The target is the antitoxin SocA-like Panacea domain-containing protein from unclassified Candidatus Kentron.

Target sequence: MNRIIEDCLELLDGVSSSIRLKRGTVVSAEIMQSAYFLGWIHGFVTSNVVWRCMYKFDKPTMGFTIDGVLNSYFGEDADEKIERIESLLSNQNPEFLEGLDKGKVVADVIAGEIPERHPIVNAARKKLREWGHDPDARENTGRFFGVLVKVSLEDYFAPDWHKKSINIE

Starting nanobody, numbered sequentially along the chain: QVQLVESGGGLVQAGGTLKLSCAASGSSVSEYFLAWYRQAPGKQRELVASININGGIEYADSVKGRFTISKDNAENTLYLRMNSLKPEDTAVYYCKAFKNGLLDFSEYWGQGTQVTVSS

Predicted starting complex, target first:
């Protein structure tokens, strides 16, 4: 397996484990089908591969690498999930594009390409400060990444993220 | 879209100094990851120096302490100041602008400028 694919899968395992810990041992089928989650994964994988490969590989080779990561990540469901990603992207689905933007930003920050005005960057810095850590200190880089994943995924999938009706209590 | 034109190359004695320029048009250099590459005869193109969108700078080990990358957003120009030049610095130097956009990435190359360092 390509080293780049392995490194991307290790990062994605960390992301999936964070969500799994909140929702049990497996990311729920409902979350895995959501346009936001699929957008986030696609944006994260695409941007991560691009920053890692930009010195070496052409666009077709980057595309092969991205497909390799997605196939390994989704496993048996890969053909279905990739087809759905292509449809959501082609249709410019707004939830997909929101996830895409935030997943991309997390990968950009890992690459050292920080979009300083992006809302999730600001939110992650605020949260890190609330926890008593300086977000600009080098020793907190790993914490900053973890908080970015949390604010871009965990906050979106709060317990009532699917709120479809109002219950009287 | 950005167009890039390099200038400032030439023949220089070992120990000498050159300043390369990469004039950009069509877009602001502030939007891009910017880099200088070089390609010596019979060798692969290699990264020399880069400056990211936050101003973070990296150098190839072979040029650290001798070369300085910089940009001027007002002049829309990327620079490479090369001091203490050596014969092994002889190459065609290229500038590159790179943007990792939401839906796709874009990369743009200049046509290159020859640097020749004589002993």
């Amino acid at each position: 397996m390509n080293r780049i694919i392995e490194d991307c899968l290790e990062l994605l395992d960390g992301v999936s484990s964070s969500i799994r810990l909140k929702r049990g041992t497996v990311v729920s089928a409902e979350i895995m089908q959501s346009a936001y989650f699929l957008g986030w994964i696609h944006g994260f994988v695409t941007s991560n591969v691009v920053w890692r490969c930009m010195y070496k590989f052409d666009k077709p080779t980057m595309g092969f690498t991205i497909d390799g990561v997605l196939n390994s990540y989704f496993g048996e469901d890969a053909d279905e999930k990739i087809e759905r990603i292509e449809s959501l992207l082609s249709n410019q689905n707004p939830e997909f594009l929101e996830g895409l933007d935030k997943g991309k930003v997390v990968a950009d920050v890992i690459a050292g390409e920080i979009p300083e005005r992006h809302p999730i960057v600001n939110a992650a810095r605020k949260k890190l400060r609330e926890w008593g850590h300086d977000p600009d200190a080098r020793e907190n880089t790993g914490r900053f990444f973890g908080v970015l994943v949390k604010v871009s995924l965990e906050d979106y999938f709060a317990p009532d993220w699917h709120k479809k009706s109002i219950n009287i209590e | 879209q950005v167009q890039l034109v390099e200038s400032g190359g030439g023949l220089v004695q070992a120990g000498g100094t050159l300043k390369l320029s990469c004039a950009a048009s069509g877009s602001s250099v502030s939007e891009y990851f910017l880099a200088w590459y070089r390609q010596a005869p019979g060798k692969q193109r290699e990264l020399v120096a880069s400056i990211n969108i936050n101003g973070g700078i990296e150098y190839a080990d072979s040029v650290k302490g001798r070369f300085t990358i910089s940009k001027d957003n007002a002049e829309n120009t990327l620079y490479l100041r090369m001091n203490s030049l050596k014969p092994e610095d002889t190459a065609v130097y290229y500038c590159k602008a790179f943007k990792n956009g939401l839906l796709d990435f874009s990369e743009y190359w200049g046509q290159g400028t020859q640097v020749t360092v004589s002993s």

Every structure and effect reported here rests on computed predictions, not measurements.

## Mutant 1: Ile53Arg

The predicted binding call for Ile53Arg is a loss. In CDR2, Ile53 rests against target Glu113 and hydrogen-bonds to it through the binder backbone. Arginine trades both contacts for a salt bridge to that glutamate, apparently too little compensation in this setting.

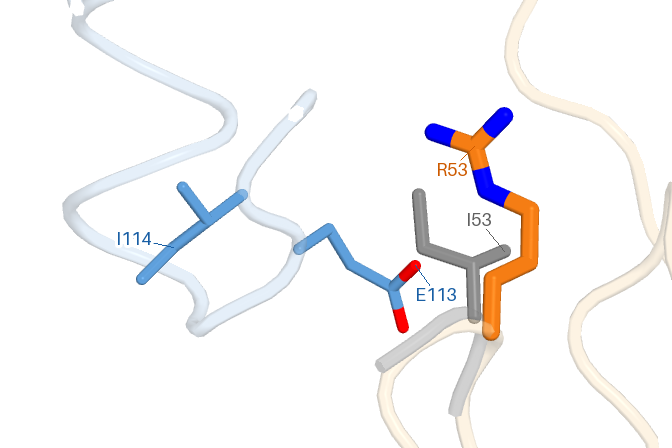
Ile53Arg beside target Glu113 and Ile114, with the old side chain gray, the new one orange and target residues blue. In every panel, a dashed line is a polar contact in that particular model; the text follows the consensus of the predictions, so the two can differ.

## Mutant 2: Phe98Trp

When it comes to Phe98Trp, modelled binding gets much worse. Phe98 in CDR3 sits against target Val50, Trp51 and Met54. With tryptophan, the binder cannot be placed reliably, suggesting that this hydrophobic patch does not accommodate the larger ring.

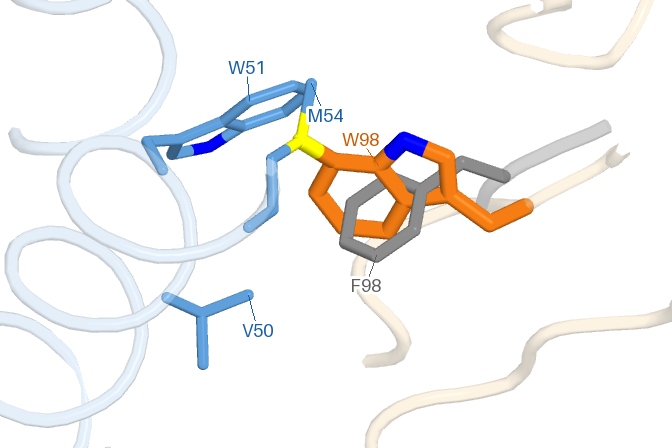
Phe98Trp with target Val50, Trp51 and Met54.

## Mutant 3: Lys99Arg

The Lys99Arg mutant is expected to keep roughly the incumbent's affinity. Neither side chain at this CDR3 position contacts the target consistently, and the charge is conserved. The starting design remains the incumbent.

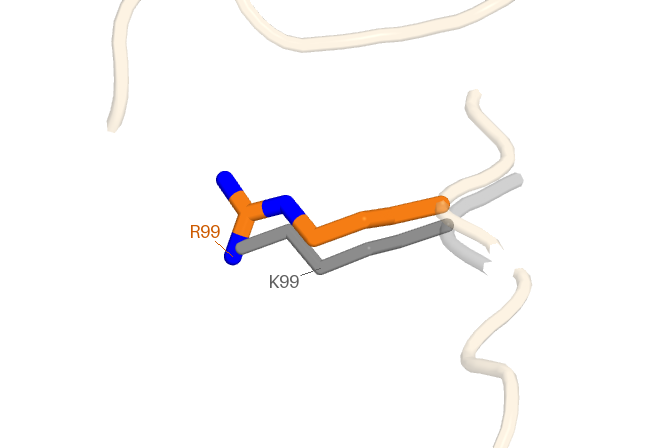
Lys99Arg, with no target residue close enough to draw.

## Mutant 4: Phe33Leu, Phe98Trp

Computed against the incumbent, Phe33Leu with Phe98Trp is strongly negative for binding. Phe33 in CDR1 shares target Trp51 and Met54 with binder Phe98, and replacing both leaves no dependable binding geometry. Tryptophan alone is already damaging, so leucine's effect is unknown.

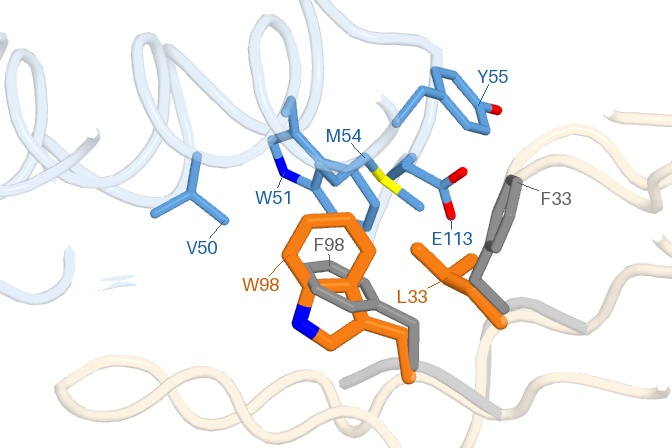
Phe33Leu and Phe98Trp laid onto the earlier pose, with target Val50, Trp51, Met54, Tyr55 and Glu113.

## Mutant 5: Gly56Asn

Where Gly56Asn is made, predicted affinity climbs. Gly56 in CDR2 has no stable target contact, asparagine only grazes target Gly112, and binder Ile53 loses its backbone hydrogen bond to target Glu113. These contacts do not explain the gain. This mutant becomes the incumbent.

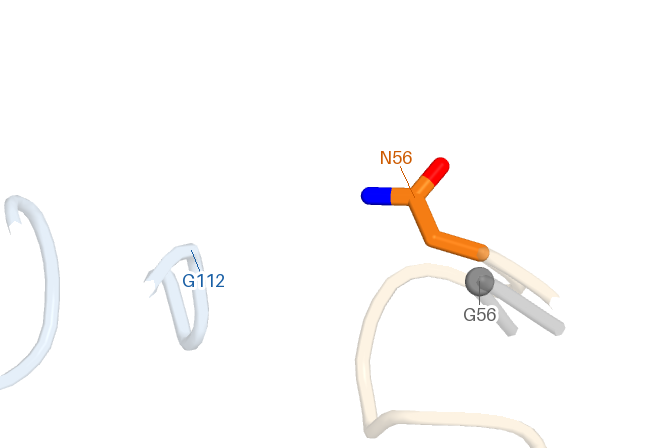
Gly56Asn near target Gly112.

## Mutant 6: Asn100Phe

The computed binding call for Asn100Phe is a large loss. Asn100 in CDR3 hydrogen-bonds to target Ser47 and lies against Val50 and Trp51. Phenylalanine keeps the backbone bond to target Lys104 and adds packing on Thr46, Ser47 and Lys104, but gives up the Ser47 hydrogen bond. A compact polar fit probably matters more here than extra surface.

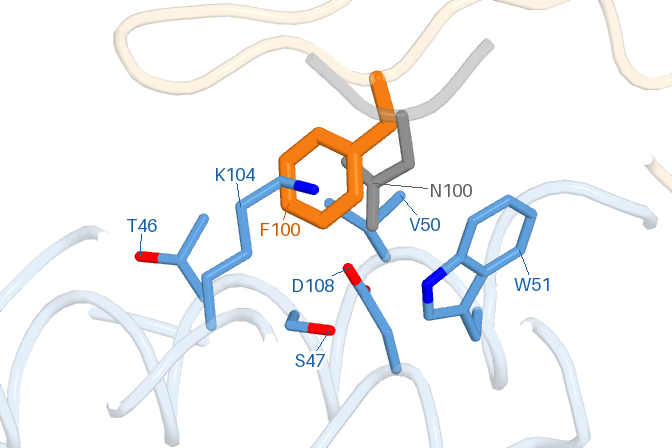
Asn100Phe among target Thr46, Ser47, Val50, Trp51 and Lys104.

## Mutant 7: Phe33Arg

With Phe33Arg, modelled binding stays about where it was. The incumbent's Phe33 touches target Met54 and Tyr55. Arginine retains the Met54 contact, hydrogen-bonds to Tyr55 and forms a salt bridge with target Glu113. These polar contacts may simply balance the lost ring, and the incumbent stands.

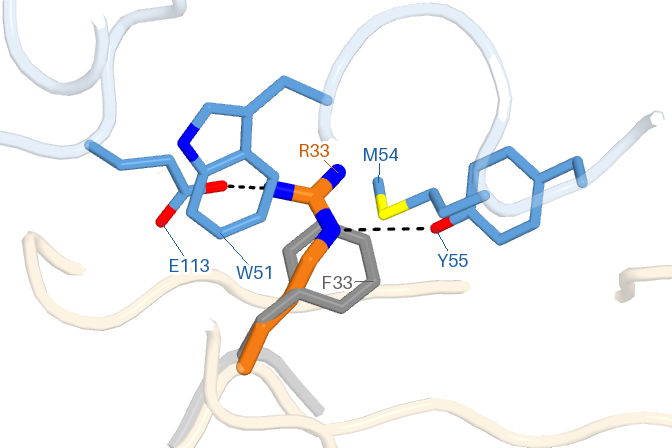
Phe33Arg with target Trp51, Met54, Tyr55 and Glu113.

## Mutant 8: Phe33Arg, Phe105Val

The mutant combining Phe33Arg and Phe105Val is predicted to gain affinity. Arg33 again engages target Met54, Tyr55 and Glu113. In CDR3, Phe105 contacts target Val50, Lys59 and Met62, whereas valine contacts Val50 and Phe57. Binder Glu58 gains a hydrogen bond to target Tyr55, and binder Glu107 meets target Phe57.

Since Phe33Arg alone is neutral, valine makes the difference, at least alongside Arg33, perhaps because its smaller size lets the interface settle. Both substitutions carry forward.

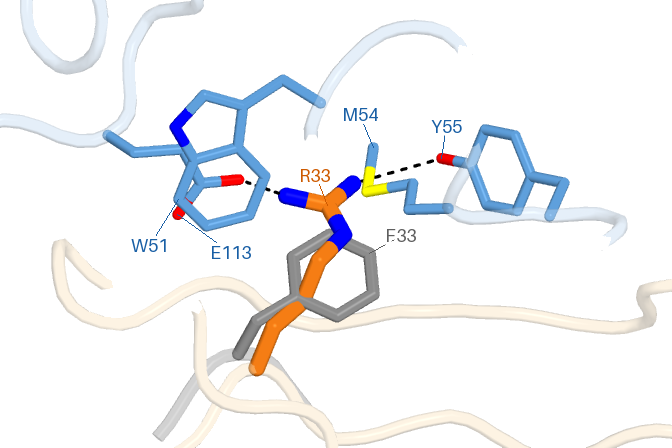
Phe33Arg in the double mutant, with target Trp51, Met54, Tyr55 and Glu113.

## Mutant 9: Phe98Ser, Leu102Glu

Computed against the incumbent, Phe98Ser with Leu102Glu is sharply negative for binding. Phe98 covers target Val50, Trp51, Met54 and Phe57, while Leu102 in CDR3 leans on target Leu100 and Asp101. No reliable complex emerges for the mutant. Removing the ring or placing an acid near Asp101 could each be responsible.

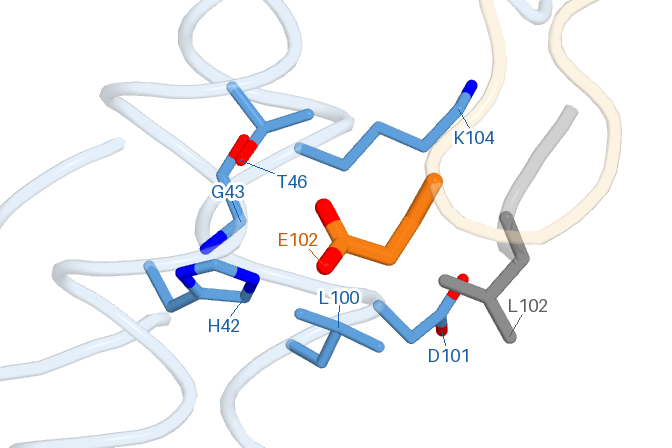
Leu102Glu laid onto the earlier pose, with target residues including Leu100, Asp101 and Lys104.

## Mutant 10: Arg33Ile, Asn100Glu

Where Arg33Ile and Asn100Glu are made, predicted affinity falls steeply, and the binder's placement becomes uncertain. Isoleucine cannot reproduce arginine's polar bonds to target Tyr55 and Glu113, and glutamate brings extra length and charge to the site by target Ser47. Their separate costs are unresolved.

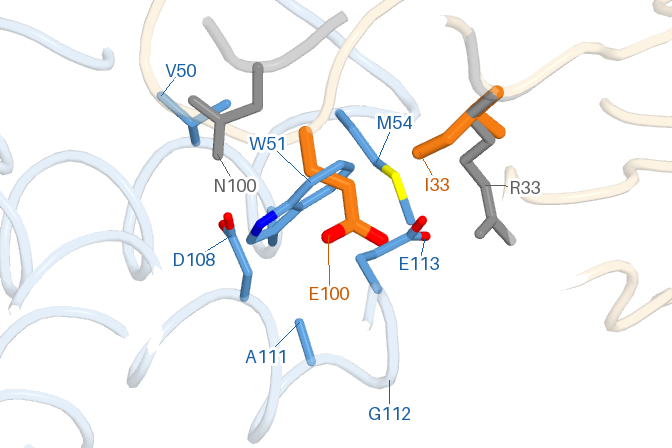
Arg33Ile and Asn100Glu laid onto the earlier pose, with target residues including Trp51, Met54, Asp108 and Glu113.

## Mutant 11: Leu103Phe

The predicted binding call for Leu103Phe is essentially no change. Leu103 in CDR3 brushes target Leu89, Leu97 and Leu100. Phenylalanine settles against Leu97, and binder Leu102 picks up target Lys104, but this added packing seems to count for little. The incumbent stays.

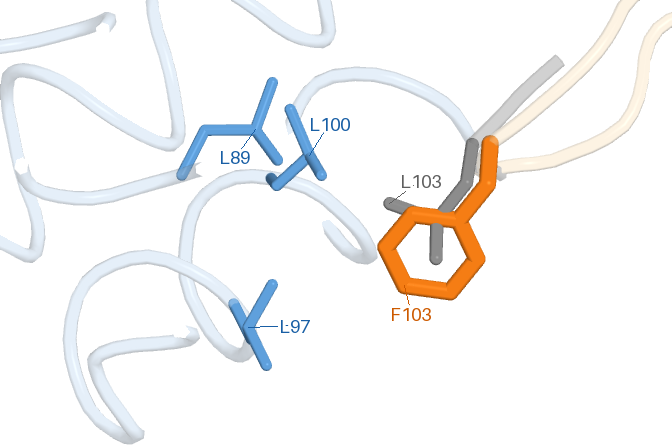
Leu103Phe facing target Leu89, Leu97 and Leu100.

## Mutant 12: Asn54Leu, Phe98Leu

When it comes to Asn54Leu with Phe98Leu, modelled binding gets far worse. Asn54 in CDR2 hydrogen-bonds to target Glu116 and the Ile114 backbone, while leucine merely rests on Gly112. Leu98 keeps target Trp51 and Met54 but loses Val50 and Phe57. Binder Glu58 also loses its bond to target Tyr55. Either substitution could contribute.

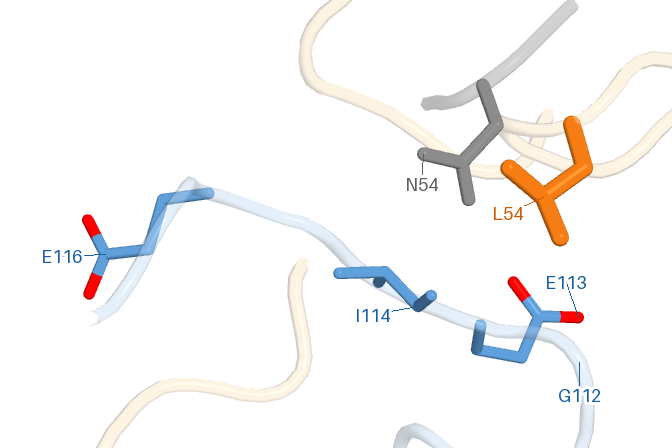
Asn54Leu beside target Gly112, Glu113, Ile114 and Glu116.

## Mutant 13: Asn100Pro, Leu102Phe

The mutant carrying Asn100Pro and Leu102Phe is expected to lose much of the incumbent's affinity. Proline stays against target Val50 and Trp51 but lacks asparagine's hydrogen bonds to Ser47 and Lys104. Phe102 retains target Leu100 and loses Asp101. The missing bonds are a plausible cause, though neither substitution is tested alone.

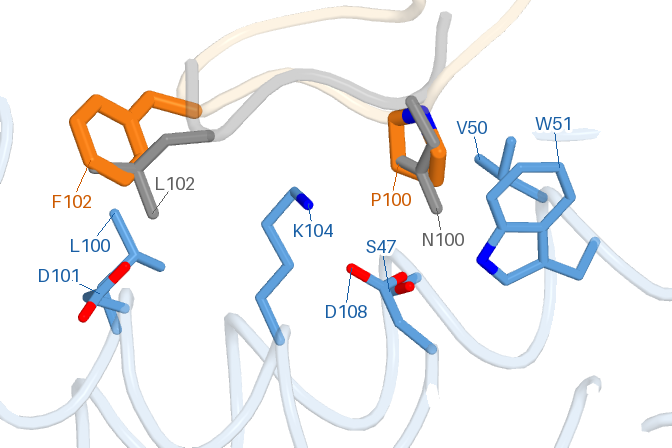
Asn100Pro and Leu102Phe with target residues including Ser47, Leu100, Asp101 and Lys104.

## Mutant 14: Ile53Arg, Lys96Arg

Computed against the incumbent, Ile53Arg with Lys96Arg is positive for binding. Ile53 by now only skims target Glu113, Ile114 and Pro115, and the longer arginine lies against all three. In CDR3, Arg96 preserves lysine's hydrogen bond to the target Met54 backbone. Binder Ser50 gains a bond to target Tyr55, while binder Glu107 leaves target Phe57.

Ile53Arg is unfavorable in the starting design, so the gain may reflect Arg96, the intervening substitutions, or both. The pair carries forward.

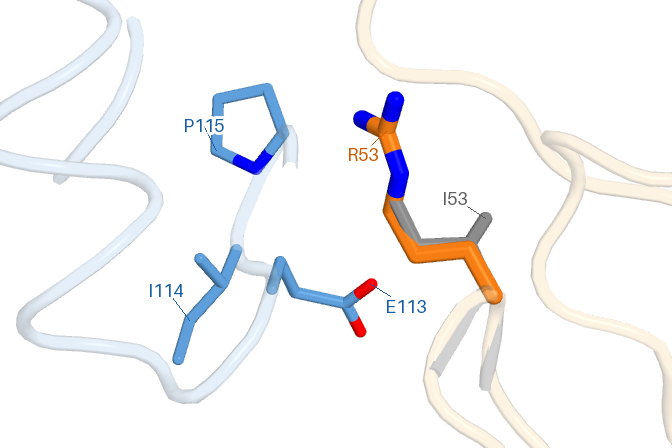
Ile53Arg with target Glu113, Ile114 and Pro115.

## Mutant 15: Asn54Leu, Leu102Met

Where Asn54Leu and Leu102Met are made, predicted affinity drops sharply. Leu54 still touches target Ile114 but forfeits the hydrogen bonds to its backbone and to Glu116. Met102 keeps target Leu100 and Asp101 and adds Leu97. Both mutants containing Asn54Leu fare badly, which implicates those bonds without isolating them.

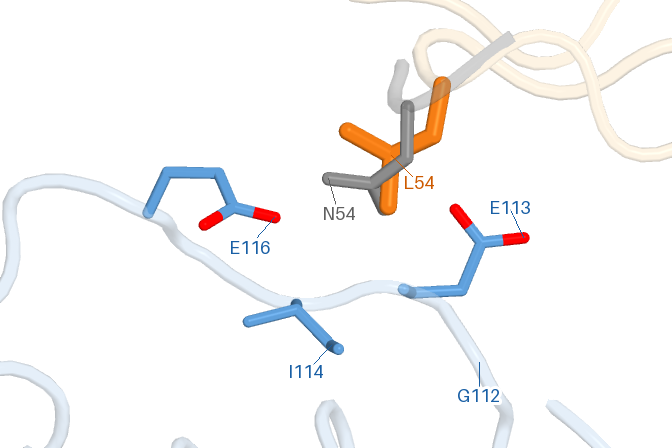
Asn54Leu with target Gly112, Glu113, Ile114 and Glu116.

## Mutant 16: Phe98Pro, Gly101Asp

The modelled binding call for Phe98Pro with Gly101Asp is a large loss, with no trustworthy bound arrangement. Proline removes the ring that covers target Val50, Trp51 and Met54, and aspartate replaces a glycine lightly touching target Lys104. Either might also distort CDR3.

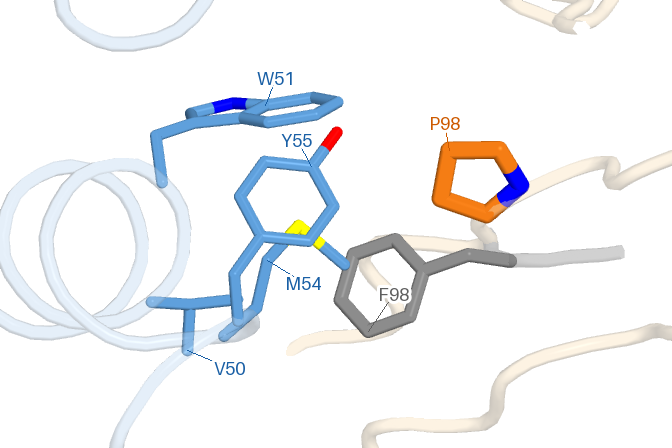
Phe98Pro with target Val50, Trp51, Met54 and Tyr55.

## Mutant 17: Glu31Asp, Lys99Arg

With Glu31Asp and Lys99Arg, predicted binding stays roughly where it was. Both substitutions conserve charge, and neither position, in CDR1 and CDR3 respectively, holds a target contact before or after. Neither is adopted.

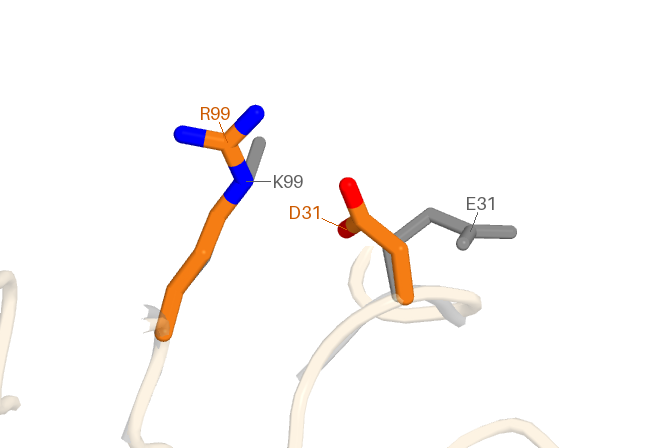
Glu31Asp and Lys99Arg, with no target residue near enough to draw.

## Final design and target preferences

The best design is mutant 14, carrying Phe33Arg, Ile53Arg, Gly56Asn, Lys96Arg and Phe105Val. It is predicted to bind far better than the start, through a confidently modelled interface.

Final sequence: QVQLVESGGGLVQAGGTLKLSCAASGSSVSEYRLAWYRQAPGKQRELVASINRNGNIEYADSVKGRFTISKDNAENTLYLRMNSLKPEDTAVYYCRAFKNGLLDVSEYWGQGTQVTVSS

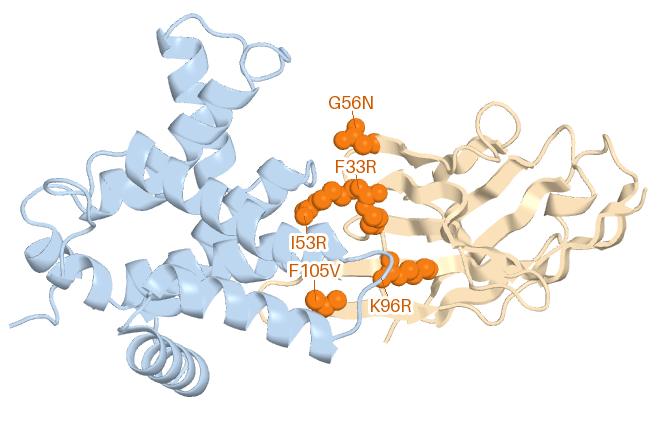
The final complex, with the target pale blue, the binder pale orange and side chains that differ from the start as orange spheres.

The predictions favor a CDR3 with phenylalanine at 98 against target Val50, Trp51 and Met54, and asparagine at 100 bonding to target Ser47 and, through its backbone, Lys104. Around these, they favor leucine at 102 against target Leu100 and Asp101, a small hydrophobic residue at 105, and a basic hydrogen-bond donor at 96 for the target Met54 backbone.

Along the target's loops, the favored partners are largely polar. Binder Arg33 links target Tyr55 and Glu113, and binder Ser50 and Glu58 also bond to Tyr55. Binder Asn52 and Asn54 hold the target backbone at Gly112 and Ile114, with Asn54 also reaching Glu116. Binder Asn56 helps for unclear reasons, and Arg53 is supported only in the later design, together with Arg96.

The predictions argue against replacing binder Phe98 or Asn100 and, less directly, against leucine at 54. Substitutions at 102 appear only in losing pairs, so its tolerance remains open, while those tried at 31, 99 and 103 offer little.